User: The target is a cysteine-rich secretory family protein from Anseongella ginsenosidimutans.

Target sequence: MEQQVVQLVNKYRRSKGLSPLRTDPAMQQEAERHSLNMARGRIPLSHNGFEGRIRNVREKTGVKGRSGENVAEGYKTAREVVDAWIRSPGHRKHMLGAFDLTGVGIVRSRNGNLYFTQLFIAVKYNSK

Starting nanobody, numbered sequentially: EVQLVESGGGLVQAGGSLRLSCVASGITSLSIYMAWYRQPPGNERDWVATILGEKLKYADSVKGRFTVSRDNAKNTLYLQMNSLEPEDTATYYCWDNRFQIWGQGTLVTVSS

Backbone model:
């Protein structure tokens, strides 16, 4: 499902003439950790801790550019969450942003509800 | 088809050294963004080091002991591991961001 979200986001970006995002293992791990925290009820559905997640990614990758995050809860498929993000101007802004790397984390809560996090970052040293 | 093949792992005593190699085939030059990760027994894959162009980044646990380098003529990424500790025991993987691929891994075992 995580790869399907990236594929659908990249399909949407391609339809707008944008380059595809590449998955980064460090970003995927941070996105999964955030989705886990939300799914376990440790934090609400939110961007809480976003600056820390991005700091961890930058420390591991050396990437310095702009960053963004989309979150969601309750969707059952990759298509449903991506379509919902497309309909939301704030989420759509990140999907179509000048980013290069991404990571998606999806965790099921104990009641079966899915939590979604997608991180985005630009590679500042590889100008476009 | 692009492939990554790690080698150079083995059994070594604490304080010893190993050099790991990650040979990339099916390409004409190494990717600008490559990384080393490791998976300790029974644990998740942990970040070790990154090379992004000329920039090098290391996990705090390996700084000063591990060095990443490349040989573009051989399409090979290296991880020089010095002053090895039992906590360095893991399967080591290289990652290529451009092609979105992992190697198969090479096992490093550090005995006390």
């Amino acid at each position: 499902m995580e790869q399907q979200v990236v594929q659908l986001v990249n399909k949407y970006r391609r339809s707008k003439g944008l380059s595809p995002l590449r998955t980064d293992p460090a970003m995927q791990q941070e996105a999964e950790r955030h989705s886990l925290n939300m799914a376990r009820g440790r934090i609400p559905l939110s961007h809480n801790g976003f600056e820390g997640r991005i700091r961890n990614v930058r420390e591991k990758t050396g990437v310095k550019g702009r960053s963004g995050e989309n979150v969601a809860e309750g969707y059952k498929t990759a298509r449903e969450v991506v379509d919902a993000w497309i309909r939301s101007p704030g989420h759509r802004k990140h999907m179509l942003g000048a980013f290069d790397l991404t990571g998606v984390g999806i965790v099921r809560s104990r009641n079966g509800n899915l939590y979604f996090t997608q991180l985005f970052i630009a590679v500042k040293y590889n100008s476009k | 088809e692009v492939q990554l093949v790690e080698s150079g792992g083995g059994l070594v005593q604490a304080g010893g050294s190993l050099r790991l190699s990650c040979v990339a085939s099916g390409i004409t030059s190494l990717s600008i963004y490559m990384a080393w990760y490791r998976q300790p027994p029974g644990n998740e894959r942990d970040w070790v080091a990154t090379i992004l162009g000329e920039k090098l980044k290391y996990a705090d646990s390996v700084k000063g002991r591990f060095t990443v380098s490349r040989d573009n003529a051989k399409n090979t990424l290296y991880l020089q591991m010095n002053s090895l500790e039992p906590e360095d025991t893991a399967t080591y993987y290289c990652w290529d961001n451009r092609f979105q691929i992992w190697g198969q891994g090479t096992l490093v075992t550090v005995s006390s």

All structures and outcomes here are computed predictions, untested by experiment.

Are the replacements Y33K, T50N and W95L predicted to make the nanobody a weaker binder?

Expert: Yes, much weaker. In the parent, Y33 in CDR1 hydrogen-bonds to target D24 and lies against T61, T50 in CDR2 hydrogen-bonds to the target's K60 backbone, and W95 in CDR3 rests on target P25. The mutant has no reliable placement, perhaps because it gives up two aromatic surfaces at once.

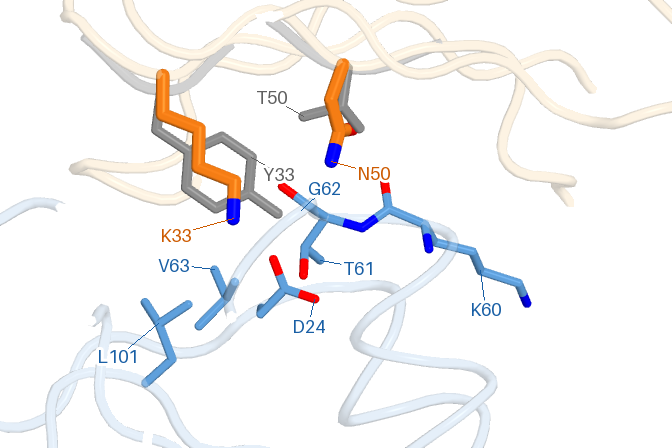
Y33K and T50N on the parent's pose near target D24, K60 and T61, with old side chains gray, new ones orange and target residues blue. In every panel, a dashed line is a polar contact in that particular model; the discussion ignores those that don't recur across predictions.

User: Good or bad for predicted binding: I32R with T50K?

Expert: Very bad, and the mutant cannot be placed with confidence. Binder I32 in CDR1 has no steady contact to lose, but T50 sits against the target's T61 and K60 backbone, where a long lysine may not fit.

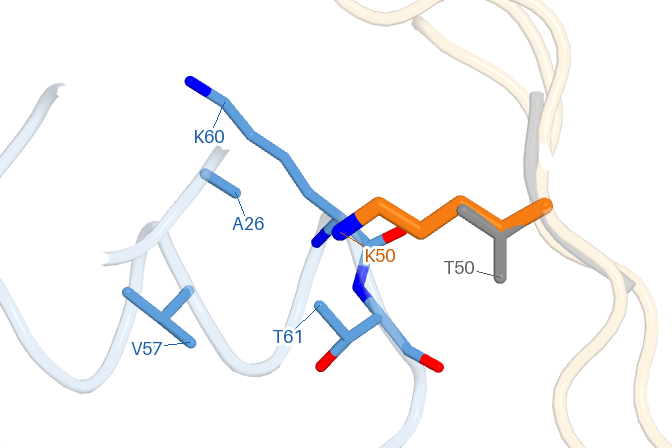
T50K on the parent's pose, near target K60 and T61.

User: Should Y33V with T50W weaken or strengthen the modelled association?

Expert: Weaken it greatly, leaving no dependable pose. Valine cannot supply the tyrosine's hydrogen bond to target D24, and tryptophan probably crowds the spot beside target T61 that suits a small threonine.

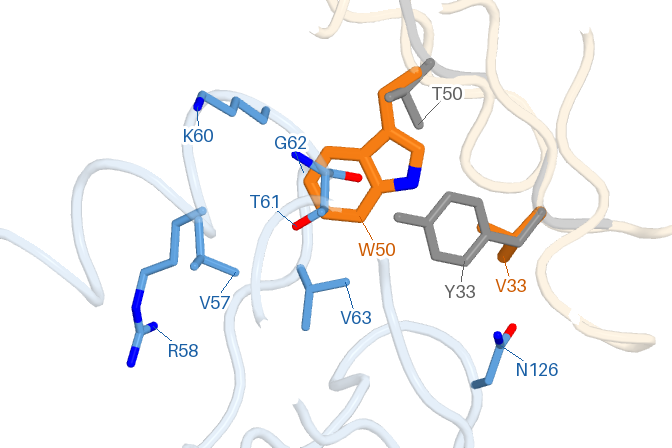
T50W and Y33V on the parent's pose, near target K60, T61 and G62.

User: Do Y33E and K55R make for a weaker predicted binder?

Expert: Yes, far weaker, with the pose uncertain. Glutamate would put a negative charge near target D24, replacing a hydrogen bond with likely repulsion. In CDR2, K55 touches target G62 near the positive K64, and arginine retains that like charge.

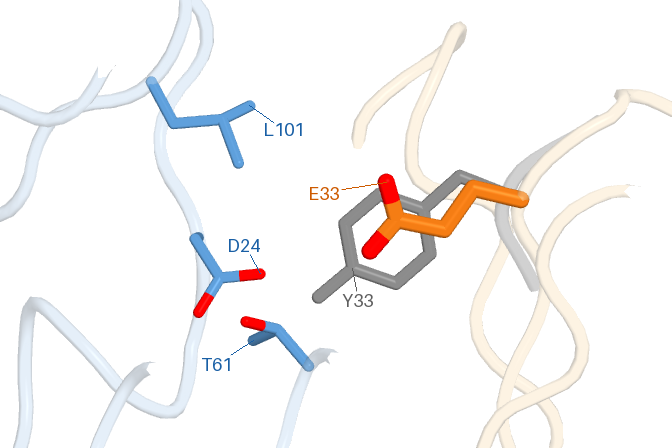
Y33E on the parent's pose, near target D24 and T61.

User: Is K57R with W95V good or bad in the predictions?

Expert: Very bad, and no convincing complex emerges. K57 in CDR2 lies against target G62, and arginine is a mild change. I suspect the loss of W95's broad ring against target P25, since aromatic rings pair well with proline, but neither replacement appears alone.

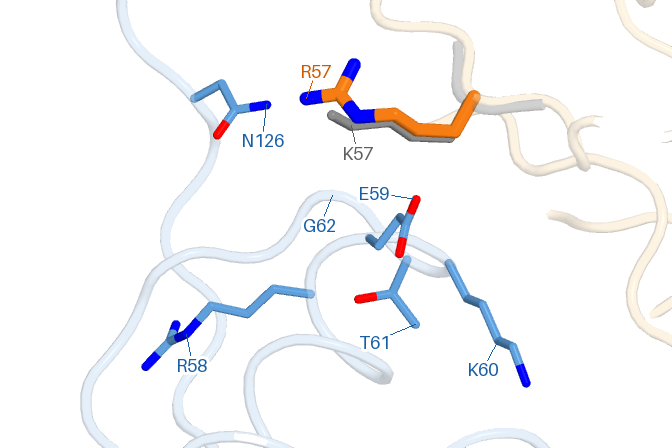
K57R near target E59, K60 and G62.

User: What do Y33K, L52I and K57R do to the predicted association?

Expert: They weaken it sharply, and the placement is unreliable. Y33's ring and hydroxyl are gone again, while isoleucine reshapes the CDR2 side chain that covers target G62 and V63. Lysine could in principle pair with target D24, but nothing here supports that.

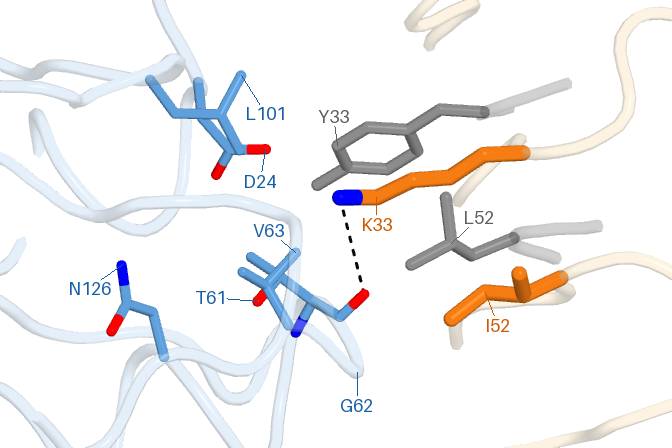
Y33K and L52I near target D24, T61, G62 and V63.

User: Is the binder expected to be weaker with N97S and R98T?

Expert: No, stronger, and this mutant becomes the parent. In CDR3, N97's hydrogen bond to the target's T23 backbone gives way to a serine that grazes R22 and L101. T98 only brushes target R22, as R98 does. Removing a positive charge near that arginine may help, as may the loss of a close approach between binder D60 and target E59, both acidic.

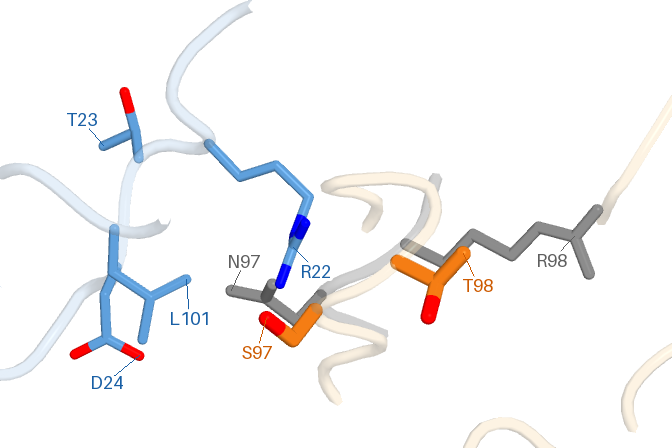
N97S and R98T near target R22, T23 and L101.

User: Good or bad for computed binding: K55R, K57G and F99Y?

Expert: Bad. R55 keeps the hydrogen bond that K55 makes to the target's G62 backbone in this parent, but G57 loses the lysine's contact with G62, and the pose shifts. Binder position 99 in CDR3 has no steady contact either way. The responsible replacement is unclear.

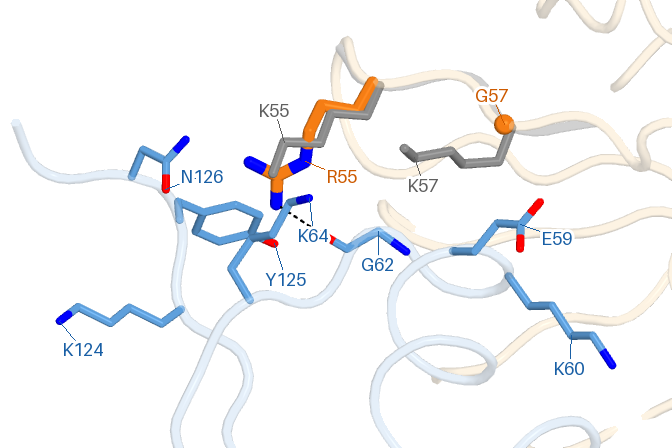
K55R and K57G near target E59, G62 and K64.

User: Do I32L, K55P and S97Y weaken or strengthen the modelled complex?

Expert: They weaken it greatly. Y97 gains a hydrogen bond to target D24 and contacts with R22 and L101, but the binder moves and its Y33 loses D24 and T61. L32 gives up I32's contact with target Y125, and P55 loses the bond to target G62. Even a new salt bridge from binder E44 to target R33 does not compensate.

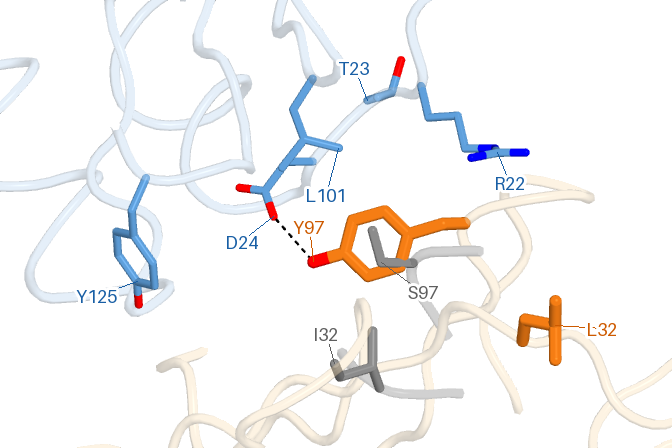
S97Y and I32L near target R22, D24, L101 and Y125.

User: Do L52T and K55Y lower the predicted affinity?

Expert: No, they raise it, and both are carried forward. T52 gives up leucine's contact with target V63 but keeps G62 and Y125 and adds a hydrogen bond to the T61 backbone. Y55 trades lysine's bond to the target's G62 backbone for one to the E59 backbone, and lies across both residues. This end of a target helix seems to suit neutral side chains that can bond to exposed backbone.

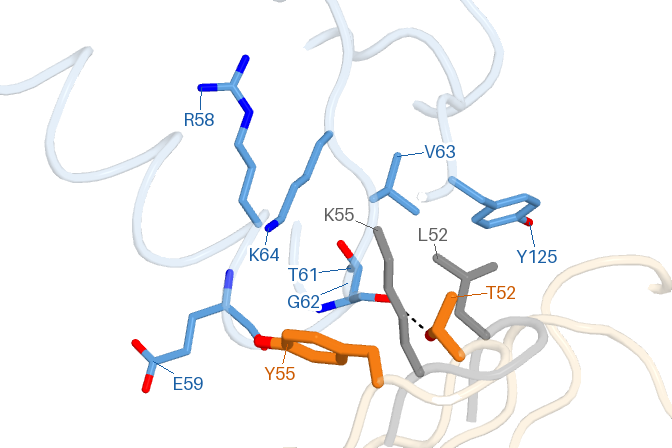
L52T and K55Y near target E59, T61, G62 and Y125.

User: Is I32Y with Y33T good or bad for expected binding?

Expert: Very bad, with no trustworthy pose. I32 rests against target Y125, where tyrosine may be too bulky. T33 retains a hydroxyl but is probably too short to span target D24 and T61 as Y33 does.

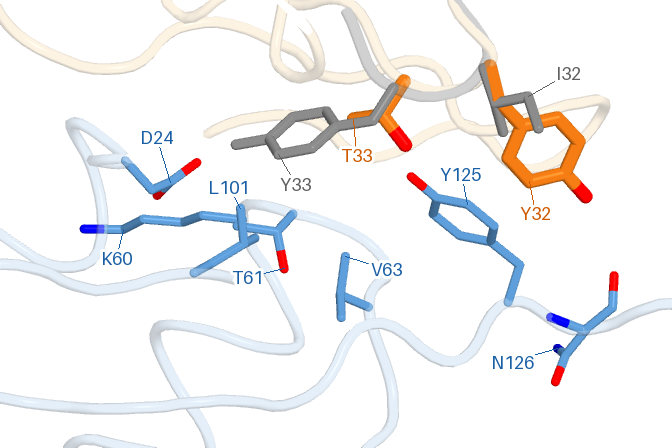
Y33T and I32Y on the parent's pose, near target D24, T61 and Y125.

User: Which way do Y55K and S97N move the predicted association?

Expert: They make it much weaker. K55 loses the tyrosine's hold on target E59 and G62 and brings a positive charge near target K64. N97 lacks the backbone hydrogen bond that S97 makes to target R22 in this parent, and only skims the surface.

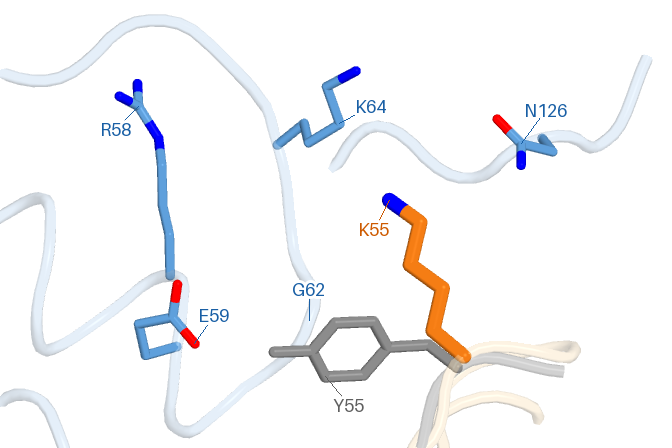
Y55K near target E59, G62 and K64.

User: Would E54D, K57G and F99Y give a weaker binder in the model?

Expert: No, a stronger one, which is the new parent. The contacts do not explain it well: binder positions 54 and 99 have no steady contact before or after, and G57 only grazes target E59, which K57 lies against. Framework W47 now reaches E59, though binder D60 also comes near that like charge. K57G and F99Y accompany a loss alongside K55R, so their partners or the parent probably matter.

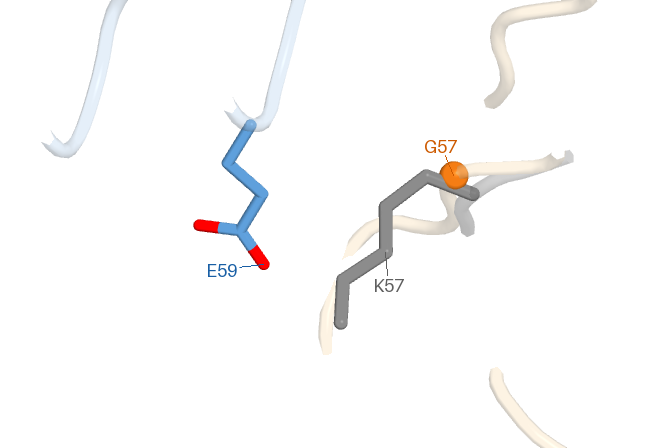
K57G beside target E59.

User: Good or bad for predicted binding: S97N with T98E?

Expert: Neither, so the parent stays. N97 again loses the backbone bond to target R22, and E98 merely brushes that arginine, like T98, without forming a salt bridge. Since asparagine is tolerated here, Y55K looks the likelier cause of the earlier drop with S97N, although the backgrounds differ.

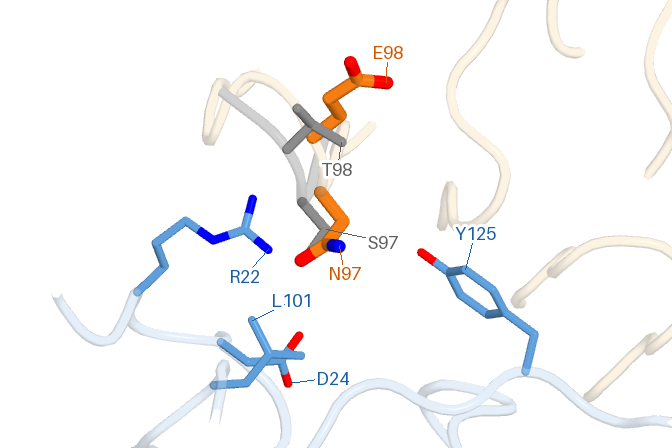
S97N and T98E near target R22, D24 and L101.

User: Does the mutant with Y33W and S97T weaken or strengthen the computed association?

Expert: It weakens it. W33 meets target V123 instead of D24 and T61, and T97 swaps the bond to target R22 for contact with L101. Binder I32 and T52 both lose target Y125. An aromatic ring alone seems insufficient at position 33.

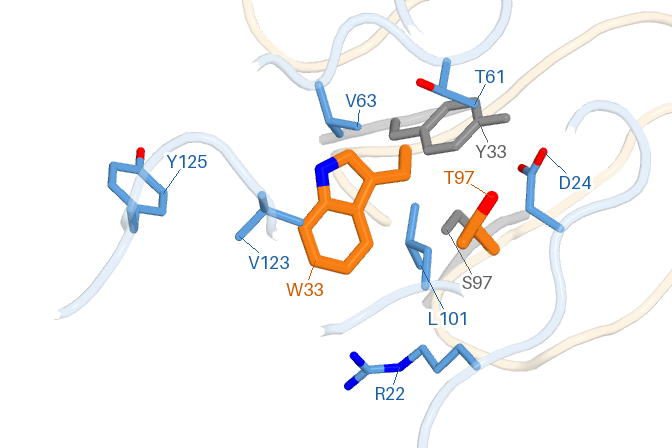
Y33W and S97T near target D24, T61, L101 and V123.

User: Are Y33K, D54G and Y55W predicted to weaken binding?

Expert: Yes, severely, even though K33 forms a salt bridge with target D24 and still touches T61. W55 lies against target T61 and G62 but loses the bond to the E59 backbone, and binder W47, T50 and T52 each lose some packing nearby. Position 54 remains without steady contact. The salt bridge apparently cannot offset a loosened CDR2.

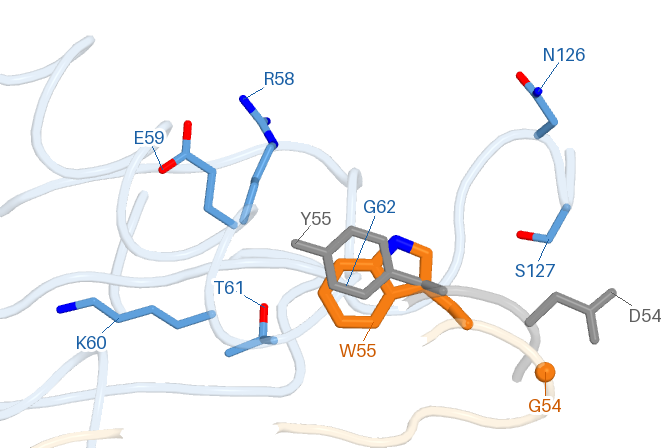
Y55W and D54G near target E59, T61 and G62.

User: Is D54W with Y55N good or bad in the model?

Expert: Very bad, and the binder finds no settled position. Asparagine can hydrogen-bond, but lacks the reach and flat face that Y55 offers target E59 and G62. Tryptophan adds bulk where D54 has no steady contact, which might also disturb the loop.

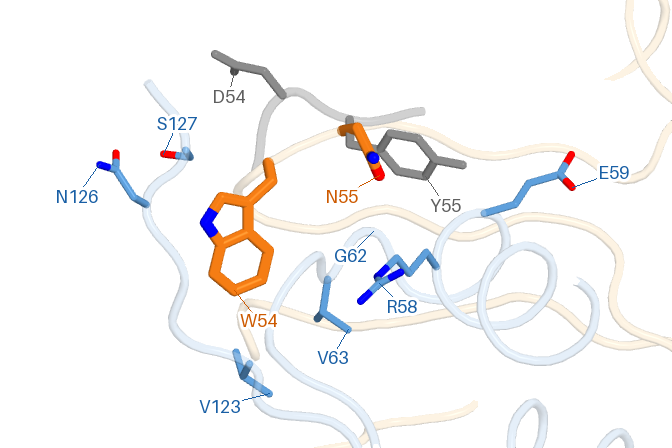
Y55N and D54W near target R58, E59 and G62.

User: Do Y55L and G57E weaken or strengthen the expected association?

Expert: They weaken it greatly, leaving the pose in doubt. Leucine's side chain cannot hydrogen-bond to the target's E59 backbone, and glutamate at binder position 57 would set a negative charge beside that same acidic residue.

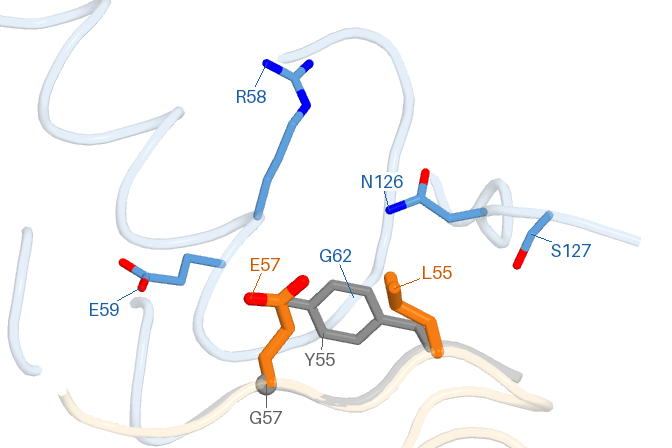
Y55L and G57E on the parent's pose, near target E59 and G62.

User: Do Y33L and Y55H make this a weaker predicted binder?

Expert: Yes, weaker. H55 preserves the tyrosine's backbone bond and contacts at target E59 and G62. L33 keeps target T61 but loses D24, and binder W47 loses its bond to the target's K60 backbone. That points toward Y33L, without isolating it.

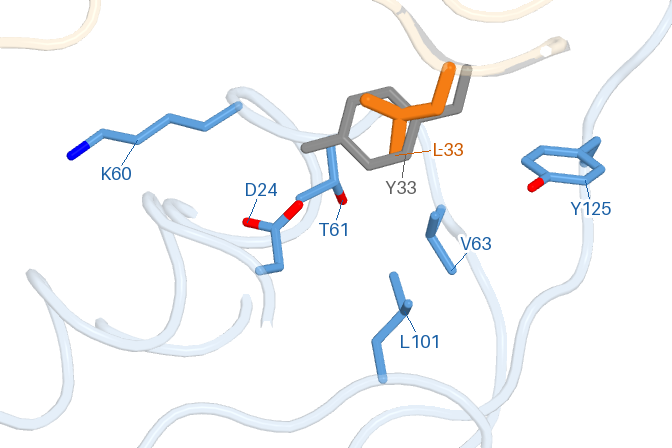
Y33L near target D24, K60 and T61.

User: Which design comes out best overall?

Expert: The one carrying L52T, E54D, K55Y, K57G, N97S, R98T and F99Y. It is predicted to bind far better than the start, with a confidently modelled interface.

Its sequence: EVQLVESGGGLVQAGGSLRLSCVASGITSLSIYMAWYRQPPGNERDWVATITGDYLGYADSVKGRFTVSRDNAKNTLYLQMNSLEPEDTATYYCWDSTYQIWGQGTLVTVSS

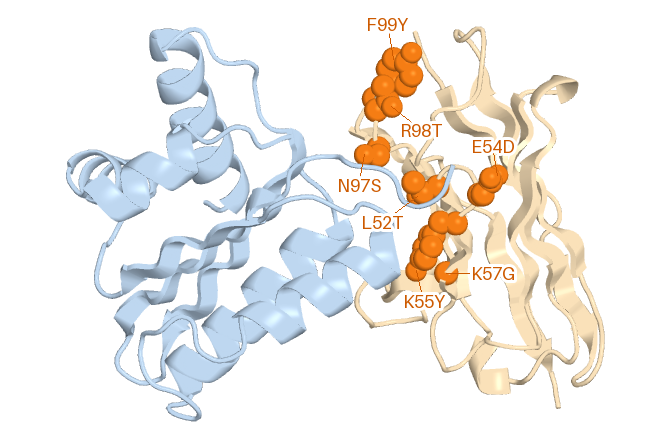
The whole final complex, with the target pale blue, the binder pale orange and the side chains that differ from the start as orange spheres.

User: What does this target want from a binder?

Expert: The predictions favor aromatic packing and hydrogen bonds to exposed backbone along two target stretches, R22 to A26 and E59 to G62. Binder Y33 links them, bonding to D24 and resting on T61. Every mutant replacing it fares worse, though always alongside other changes.

On the first stretch, binder Y37, W95 and W102 surround target P25. Binder Y37 and Q100 bond to the target backbone at A26 and T23, and a small S97 bonds through its own backbone to R22.

On the second, the predictions favor the large W47 and small hydroxyl-bearing T50 and T52, all bonding to the target backbone at K60 or T61. Binder position 55 suits a ring that can bond to the E59 backbone, with tyrosine the best supported. Binder I32 and T52 also rest against target Y125.

They argue against enlarging binder position 50, shrinking W95, putting lysine at 55 near target K64, or adding acids near target D24 or E59. Because replacements always come in groups, each preference is an inference, and new contacts appear to help only when the existing ones survive.